# Varying an antibody Fv against a HicA family toxin

The target is a type II toxin-antitoxin system HicA family toxin from Bacillota: MSKIEKLIAKIENYKSGNKIEFSDLEKYLKYSGFKKKKQNGTSHVIFTHDLLDRPFPIPKHGNSVKEVYVKKAVELVEEINYRKEER

The starting antibody Fv is: VH: QVQLQESGPGLVKPSQTLSLTCSFSGFSLSEEYEVVGWIRQPSGKGLEWLAHIFWNDKKHYNPSLKSRLTISKDTSKNQVSLKITSVTAADTAVYFCAREGFETDAFDSWGQGTLVTVSS VL: DIQMTQSTSSLSASVGDRVTITCRASQSVYMDLNWYQQKPGKAVKLLIYWVLLLYSGVPSRFSGSGSGTDYTLTISSLQQEDFATYFCQQDRRRPWTFGQGTKLEIK

A model of the two together, with the target as the first chain:
């Protein structure tokens, strides 16, 4: 498997207790078509996608990311794929 | 500090248009990803989402009100307005406006609500 | 439309009790489930968003859990100020919809 295929599998098959680094989640989101935006004065990194109405903010706390943001990211990517197929 | 306050007519006659204004402070709809919505609560009943408006003027409405709703904003005044046409007694409720925070994707700041009664 | 059902409309409890309030969705809402507290004469307050994240300033005795169609709000040790009405809400699919509410009353 390619590096990106391994990353996708790691994120999408995420199990409770596994640690996911922020940089890995960022790569997953970028591969899925999200654009990164920074807002000054906030701990959150903001991700946007043209098919989504709302931004996806992720708090950057050290090198790892909480499980809830990994789960939300996977759900958003599923929603994006669904909306692409409805076209 | 985010604050929102609703104002409305108090009493409206059936078939008339109900107009509501949300005045807010602590944020602006000129800022990206800011969203203000309207929710109502008939006496002794649950909450019903009505509409929301985005910083970029995108709008969505609850389809159950059959397009009787119009939401608009005046960014320079920090105000959002909601109009409901052809009101009936079923539109009697407390009306709330609320901010949909970008960090929560939820209604994280609410006004105290304003009662509107539809009565002959 | 996604219908949200809180099967219990009223619940009596004493200070110090562990209280669980349930919410069922007519279809999966995934992580898009929020909880609110309403007291008479007060602005509605967000408690929990994305099923389990506490909003800023919410006491740690509040917690949320669930997935798919079944979700719960738990108060681990009820305080006097917790007597209120609690609503769940989904933001998976528009229109956003709320449960009917569960009124928590002093016994």
């Amino acid at each position: 498997m390619s590096k990106i295929e391994k990353l996708i599998a790691k994120i999408e098959n995420y199990k409770s207790g596994n640690k996911i680094e922020f940089s890995d989640l960022e790569k997953y989101l970028k591969y899925s078509g999200f654009k990164k935006k920074k807002q000054n004065g906030t701990s959150h990194v903001i991700f946007t996608h043209d098919l989504l109405d709302r931004p996806f903010p992720i708090p950057k706390h050290g090198n790892s990311v909480k499980e809830v943001y990994v789960k939300k990211a996977v759900e958003l990517v599923e929603e994006i794929n669904y909306r692409k197929e409805e076209r | 500090q985010v604050q929102l306050q609703e104002s409305g007519p108090g009493l409206v006659k059936p078939s008339q248009t109900l107009s509501l204004t949300c005045s807010f402070s602590g944020f602006s709809l000129s800022e990206e990803y800011e969203v203000v919505g309207w929710i109502r609560q008939p006496s002794g009943k649950g909450l019903e989402w009505l509409a929301h408006i985005f910083w970029n003027d995108k709008k969505h409405y609850n389809p159950s009100l059959k397009s009787r709703l119009t939401i608009s904003k005046d960014t320079s005044k920090n105000q959002v307005s909601l109009k409901i046409t052809s009101v009936t007694a079923a539109d009697t409720a407390v009306y709330f406006c609320a901010r949909e925070g970008f960090e929560t994707d939820a209604f994280d700041s609410w006004g105290q609500g304003t009662l509107v009664t539809v009565s002959s | 439309d996604i219908q949200m059902t809180q099967s219990t409309s009223s619940l009596s409890a004493s200070v110090g009790d562990r209280v669980t309030i349930t919410c069922r969705a007519s279809q999966s809402v995934y992580m898009d489930l929020n909880w609110y507290q309403q007291k008479p004469g007060k602005a509605v307050k967000l408690l929990i968003y994305w099923v389990l994240l506490l909003y800023s300033g919410v006491p740690s005795r509040f917690s949320g859990s669930g997935s798919g169609t079944d979700y719960t709000l738990t108060i681990s040790s009820l305080q006097q100020e917790d007597f209120a009405t609690y609503f769940c809400q989904q933001d998976r699919r528009r229109p956003w919809t709320f449960g009917q509410g569960t009124k928590l009353e002093i016994k």

The prefixes H: and L: mark the binder's heavy and light chains, and unprefixed residues belong to the target. Numbering runs sequentially along each chain. All structures and outcomes here come from computation, and none has been measured.

The site has two parts. The heavy chain meets strand and loop residues, including K37, I46 and much of the stretch from D53 to P57. The light chain mainly covers a helical surface, where V68 and Y69 adjoin the charged K72, E75 and E79. Each design is compared with the template, the best sequence so far, which is initially the starting Fv.

## 1. L:R94A

L:R94, in CDR-L3, forms a salt bridge with D53. With alanine here, the design ranks lower and has no reliable pose. A methyl group probably cannot reach the aspartate, let alone pair with it.

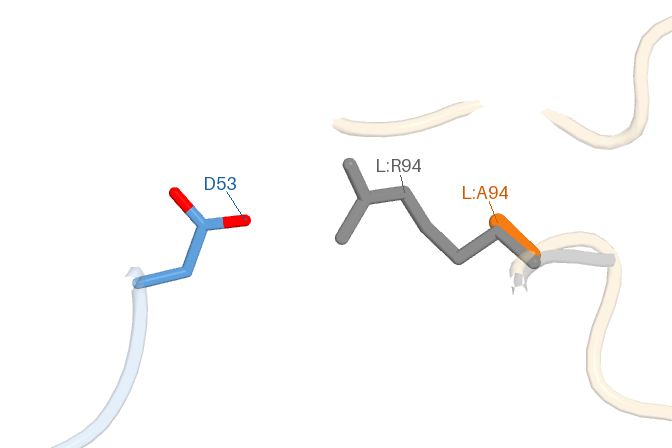
L:R94A beside D53, with the old side chain in gray, the new one in orange and the target in blue. These views use one predicted model apiece and draw its polar contacts as dashes; some don't hold up in repeat predictions, and the text doesn't count them.

## 2. L:R93N

Neighboring L:R93 pairs with E79 but also lies near the positive R83. Asparagine is predicted to diminish binding, and the complex becomes uncertain. The salt bridge seems to be worth more than any relief from repulsion.

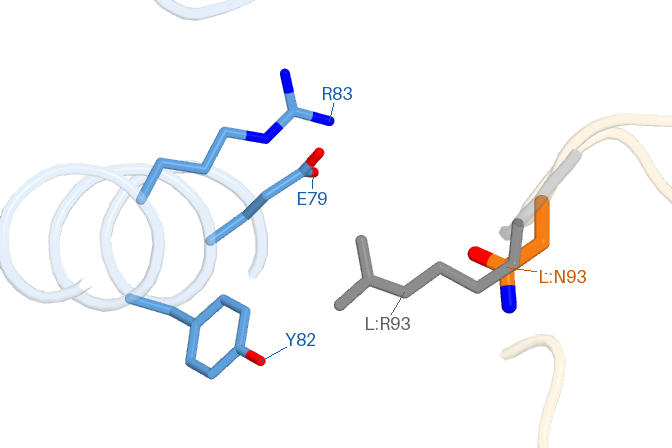
L:R93N with E79, Y82 and R83.

## 3. H:Y33F

In CDR-H1, H:Y33 hydrogen-bonds to K37 and rests against T48 and P55. Phenylalanine ranks higher and enters the template. The ring loses the hydrogen bond but now packs against K37 and I46 as well, suggesting that nonpolar contact matters more here than the hydroxyl.

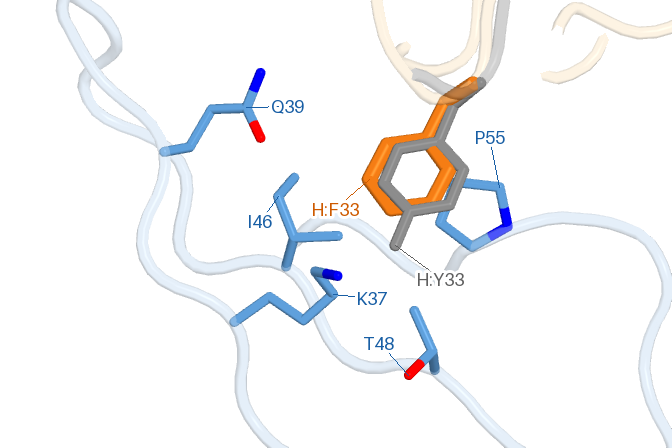
H:Y33F among K37, I46, T48 and P55.

## 4. H:F54E

H:F54, in CDR-H2, lies against D53. Glutamate is predicted to be very harmful, leaving no dependable model of the interface. Repulsion between neighboring carboxylates is the likely cause.

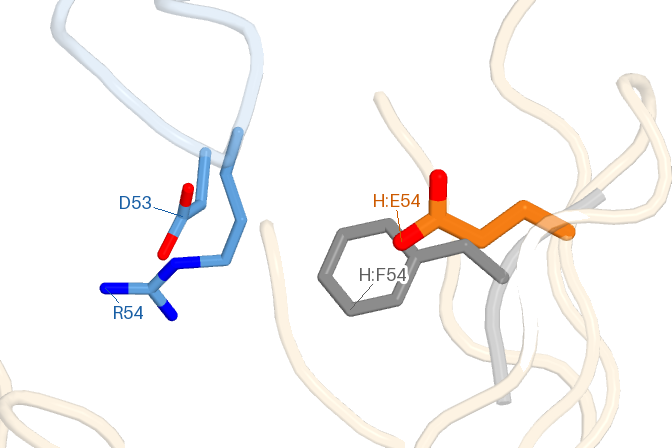
H:F54E near D53 and R54.

## 5. L:R92D

L:R92 gives CDR-L3 another salt bridge to E79. Reversing its charge makes the design far inferior by the score. The binder cannot be placed with confidence, plausibly because an attraction has become a repulsion.

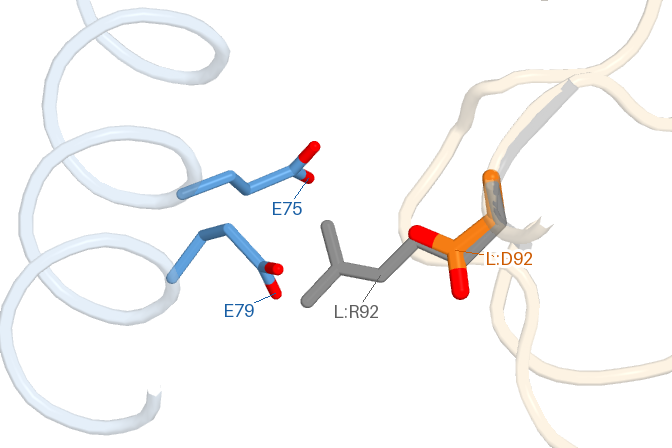
L:R92D laid onto the earlier design's pose, near E75 and E79.

## 6. H:E100D

H:E100, in CDR-H3, pairs with R54. The shorter aspartate ranks lower. It keeps the salt bridge and packs against R54, while L:M31 loses contact with V68. Reaching the arginine with a shorter side chain may shift the binder, though the contacts do not settle this.

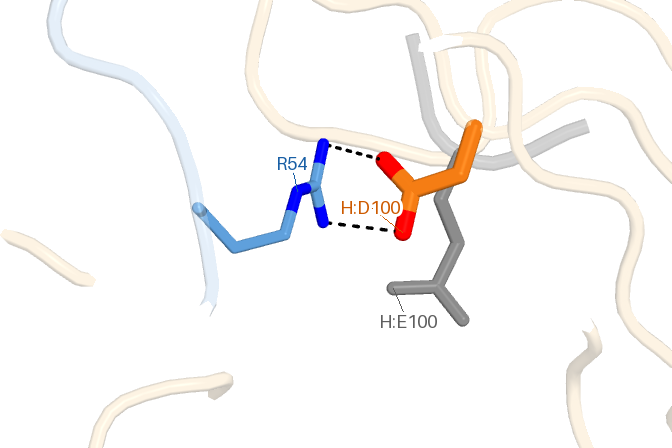
H:E100D beside R54.

## 7. H:F33S

The template's H:F33 sits against K37, I46, T48 and P55. Serine is predicted to diminish binding sharply, and no trustworthy pose emerges. A small polar group presumably leaves bare the patch that either aromatic ring covers.

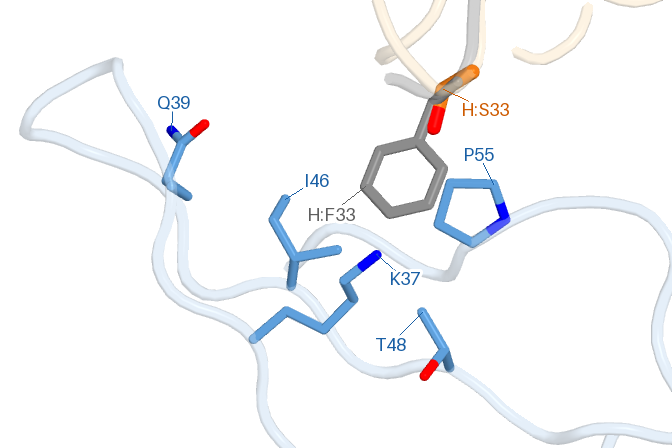
H:F33S among K37, I46, T48 and P55.

## 8. L:R92N

This change replaces L:R92, a partner of E79, with a neutral amide. The design ranks far lower, with its placement unresolved. Since asparagine and aspartate both fare badly, repulsion alone is an unlikely explanation: the long, positive side chain itself appears to matter.

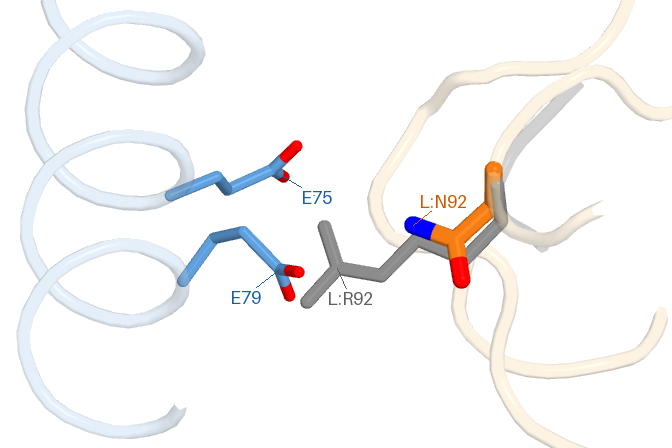
L:R92N laid onto the earlier design's pose, near E75 and E79.

## 9. H:F54K

Lysine replaces the H:F54 ring that lies against D53. The change is predicted to boost binding and is carried forward. H:K54 hydrogen-bonds to the backbone of D53. Meanwhile, H:K58 loses its salt bridge to D53, and contact with P57 passes from H:F102 to L:W50. A positive hydrogen-bond donor probably suits this acidic spot, which also fits the glutamate result.

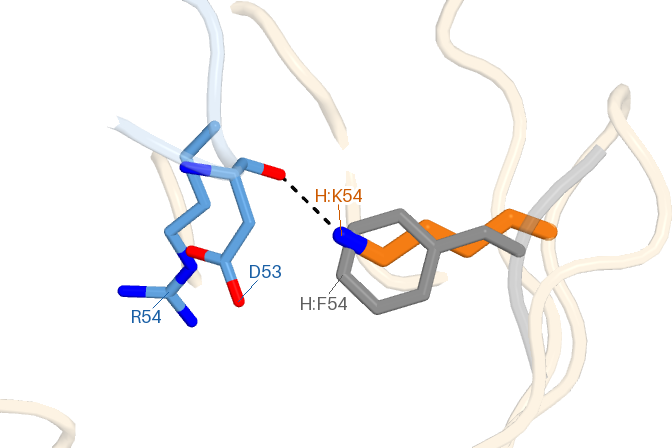
H:F54K near D53 and R54.

## 10. L:W96Y

In the template, L:W96 of CDR-L3 leans on R54. Tyrosine is predicted to be harmless but offers no gain, so tryptophan stays. The smaller ring only grazes R54, and H:E100 loses its salt bridge to that residue. The contacts do not explain why these losses cost so little.

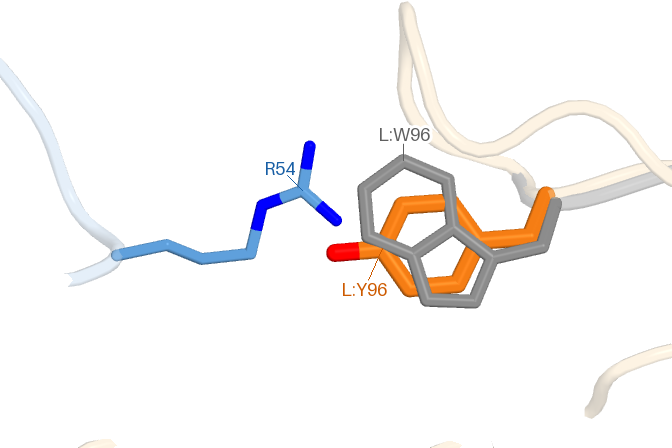
L:W96Y beside R54.

## 11. L:W50D

L:W50, in CDR-L2, spans both parts of the site, touching F56, P57, V68, Y69 and K72. Aspartate is far inferior by the score and yields no credible pose. A small acid probably cannot replace a broad ring on this largely hydrophobic surface, even with K72 nearby.

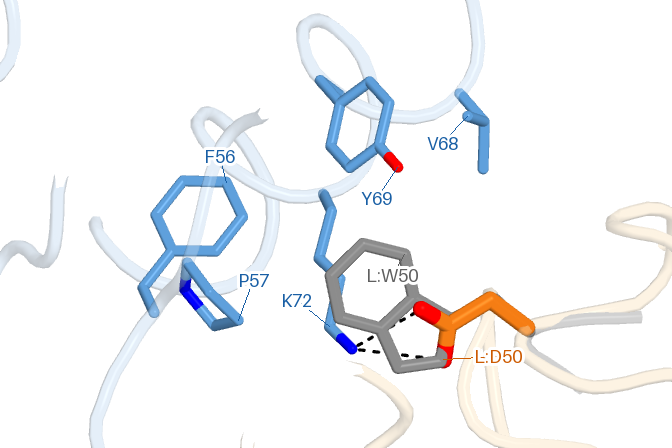
L:W50D among F56, P57, V68, Y69 and K72.

## 12. L:Y30G

L:Y30, in CDR-L1, rests against E75. The glycine design ranks higher and becomes the template. L:G30 hardly reaches E75, but L:R92 gains a salt bridge to it and L:M31 gains contact with K72. Less favorably, the acidic L:D32 comes close to E75. Removing the ring may give neighboring residues room to settle against the helix.

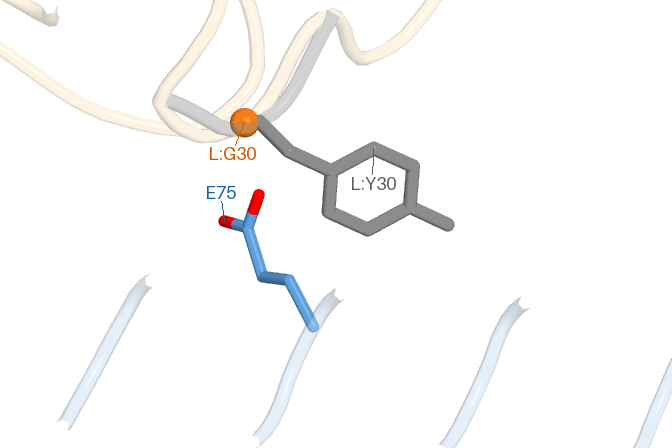
L:Y30G beside E75.

## 13. L:M31K

L:M31 packs against V68, K72 and E75, and makes a backbone hydrogen bond to E75. Lysine is predicted to be very harmful, and the binding geometry becomes uncertain. Although it could in principle pair with E75, its charge is probably unwelcome beside V68 and K72.

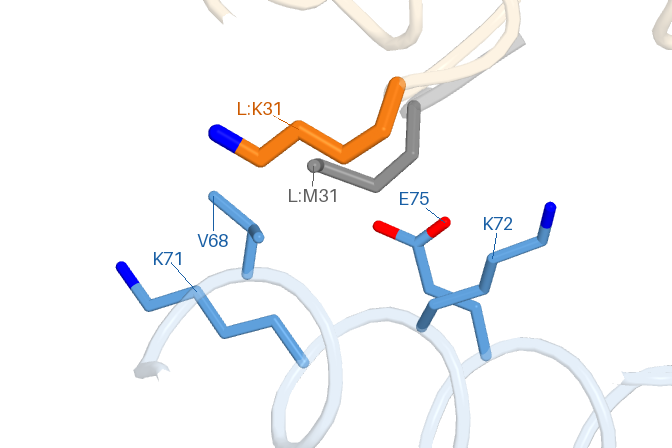
L:M31K among V68, K71, K72 and E75.

## 14. H:K54H

H:K54 donates a hydrogen bond to the D53 backbone. Histidine in its place ranks lower. It scarcely contacts D53, so this shorter, mostly neutral side chain seems to lack the reach or charge that lysine supplies.

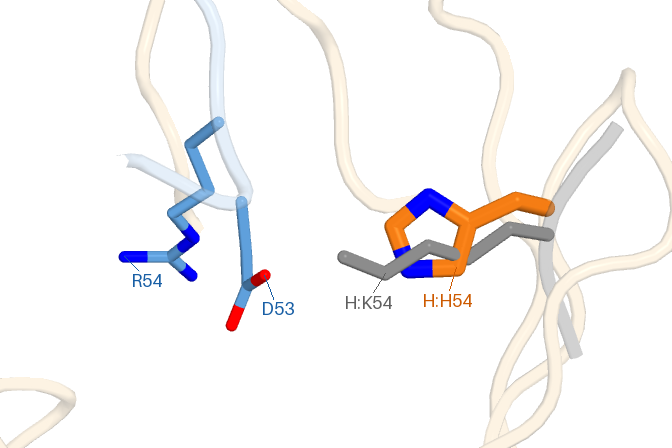
H:K54H near D53 and R54.

## 15. H:D105L

In the template, H:D105 of CDR-H3 lies against R54 without forming a salt bridge. Leucine is predicted to boost binding greatly and is kept. It packs against R54, P55 and P57, and restores a backbone hydrogen bond to R54 seen in the starting Fv. A nonpolar side chain likely fits the prolines better and avoids the cost of partly burying an unpaired charge.

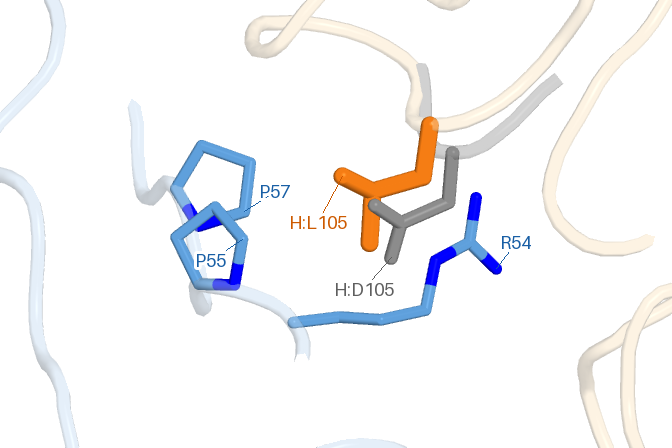
H:D105L with R54, P55 and P57.

## 16. L:R94Y

L:R94 still forms its salt bridge with D53. Tyrosine ranks about level, and the template keeps arginine. The new ring packs against D53 and hydrogen-bonds to it, while H:K54 and H:K58 both gain salt bridges there. These contacts may compensate in a way that alanine cannot.

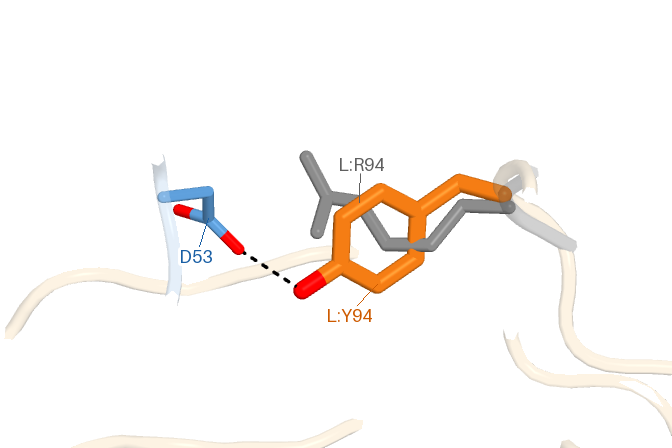
L:R94Y beside D53.

## 17. L:D91G

L:D91, in CDR-L3, meets R54 through packing, a salt bridge and a backbone hydrogen bond. Glycine is predicted to be harmless, with no advantage, so the template is unchanged. Only the backbone bond remains, suggesting that the side chain adds little where other residues already surround R54.

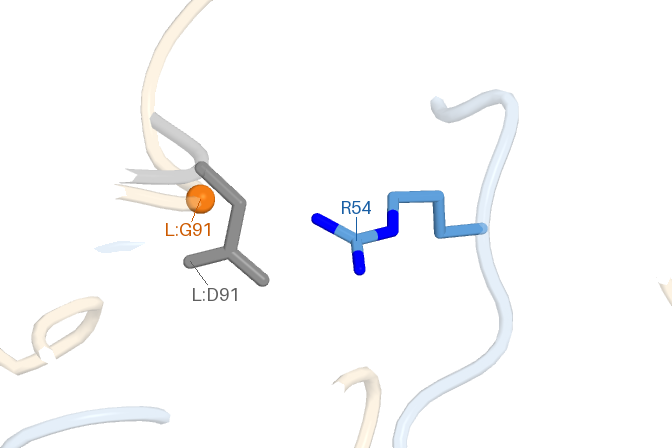
L:D91G beside R54.

## What this target wants from a binder

The best overall is design 15, which carries H:Y33F/H:F54K/H:D105L/L:Y30G. It ranks far higher than the start, and its interface is predicted with confidence.

Its sequence is: VH: QVQLQESGPGLVKPSQTLSLTCSFSGFSLSEEFEVVGWIRQPSGKGLEWLAHIKWNDKKHYNPSLKSRLTISKDTSKNQVSLKITSVTAADTAVYFCAREGFETLAFDSWGQGTLVTVSS VL: DIQMTQSTSSLSASVGDRVTITCRASQSVGMDLNWYQQKPGKAVKLLIYWVLLLYSGVPSRFSGSGSGTDYTLTISSLQQEDFATYFCQQDRRRPWTFGQGTKLEIK

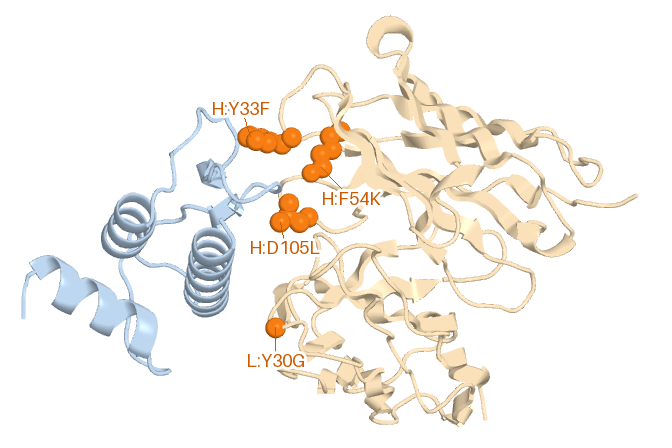
The whole final complex, with the target pale blue, the binder pale orange and side chains that differ from the start as orange spheres.

The predictions favor nonpolar side chains over the target's hydrophobic patches: phenylalanine at H:33 against I46 and P55, leucine at H:105 against P55 and P57, tryptophan at L:50 between strand and helix, and methionine at L:31 beside V68. At L:30, glycine is preferred to tyrosine.

Near the target's acids, they favor long, positive side chains: arginines at L:92 and L:93 for E79, and lysine at H:54 for the D53 region. L:94 appears to need a side chain that engages D53, whether arginine or tyrosine. Around R54, glutamate is preferred to aspartate at H:100, while L:91 tolerates glycine and L:96 tolerates tyrosine, so a modelled salt bridge is not always an important one.

The changes they disfavor most are an acid at H:54, aspartate or asparagine at L:92, and a small polar or charged residue in place of the packing side chains at H:33, L:31 and L:50.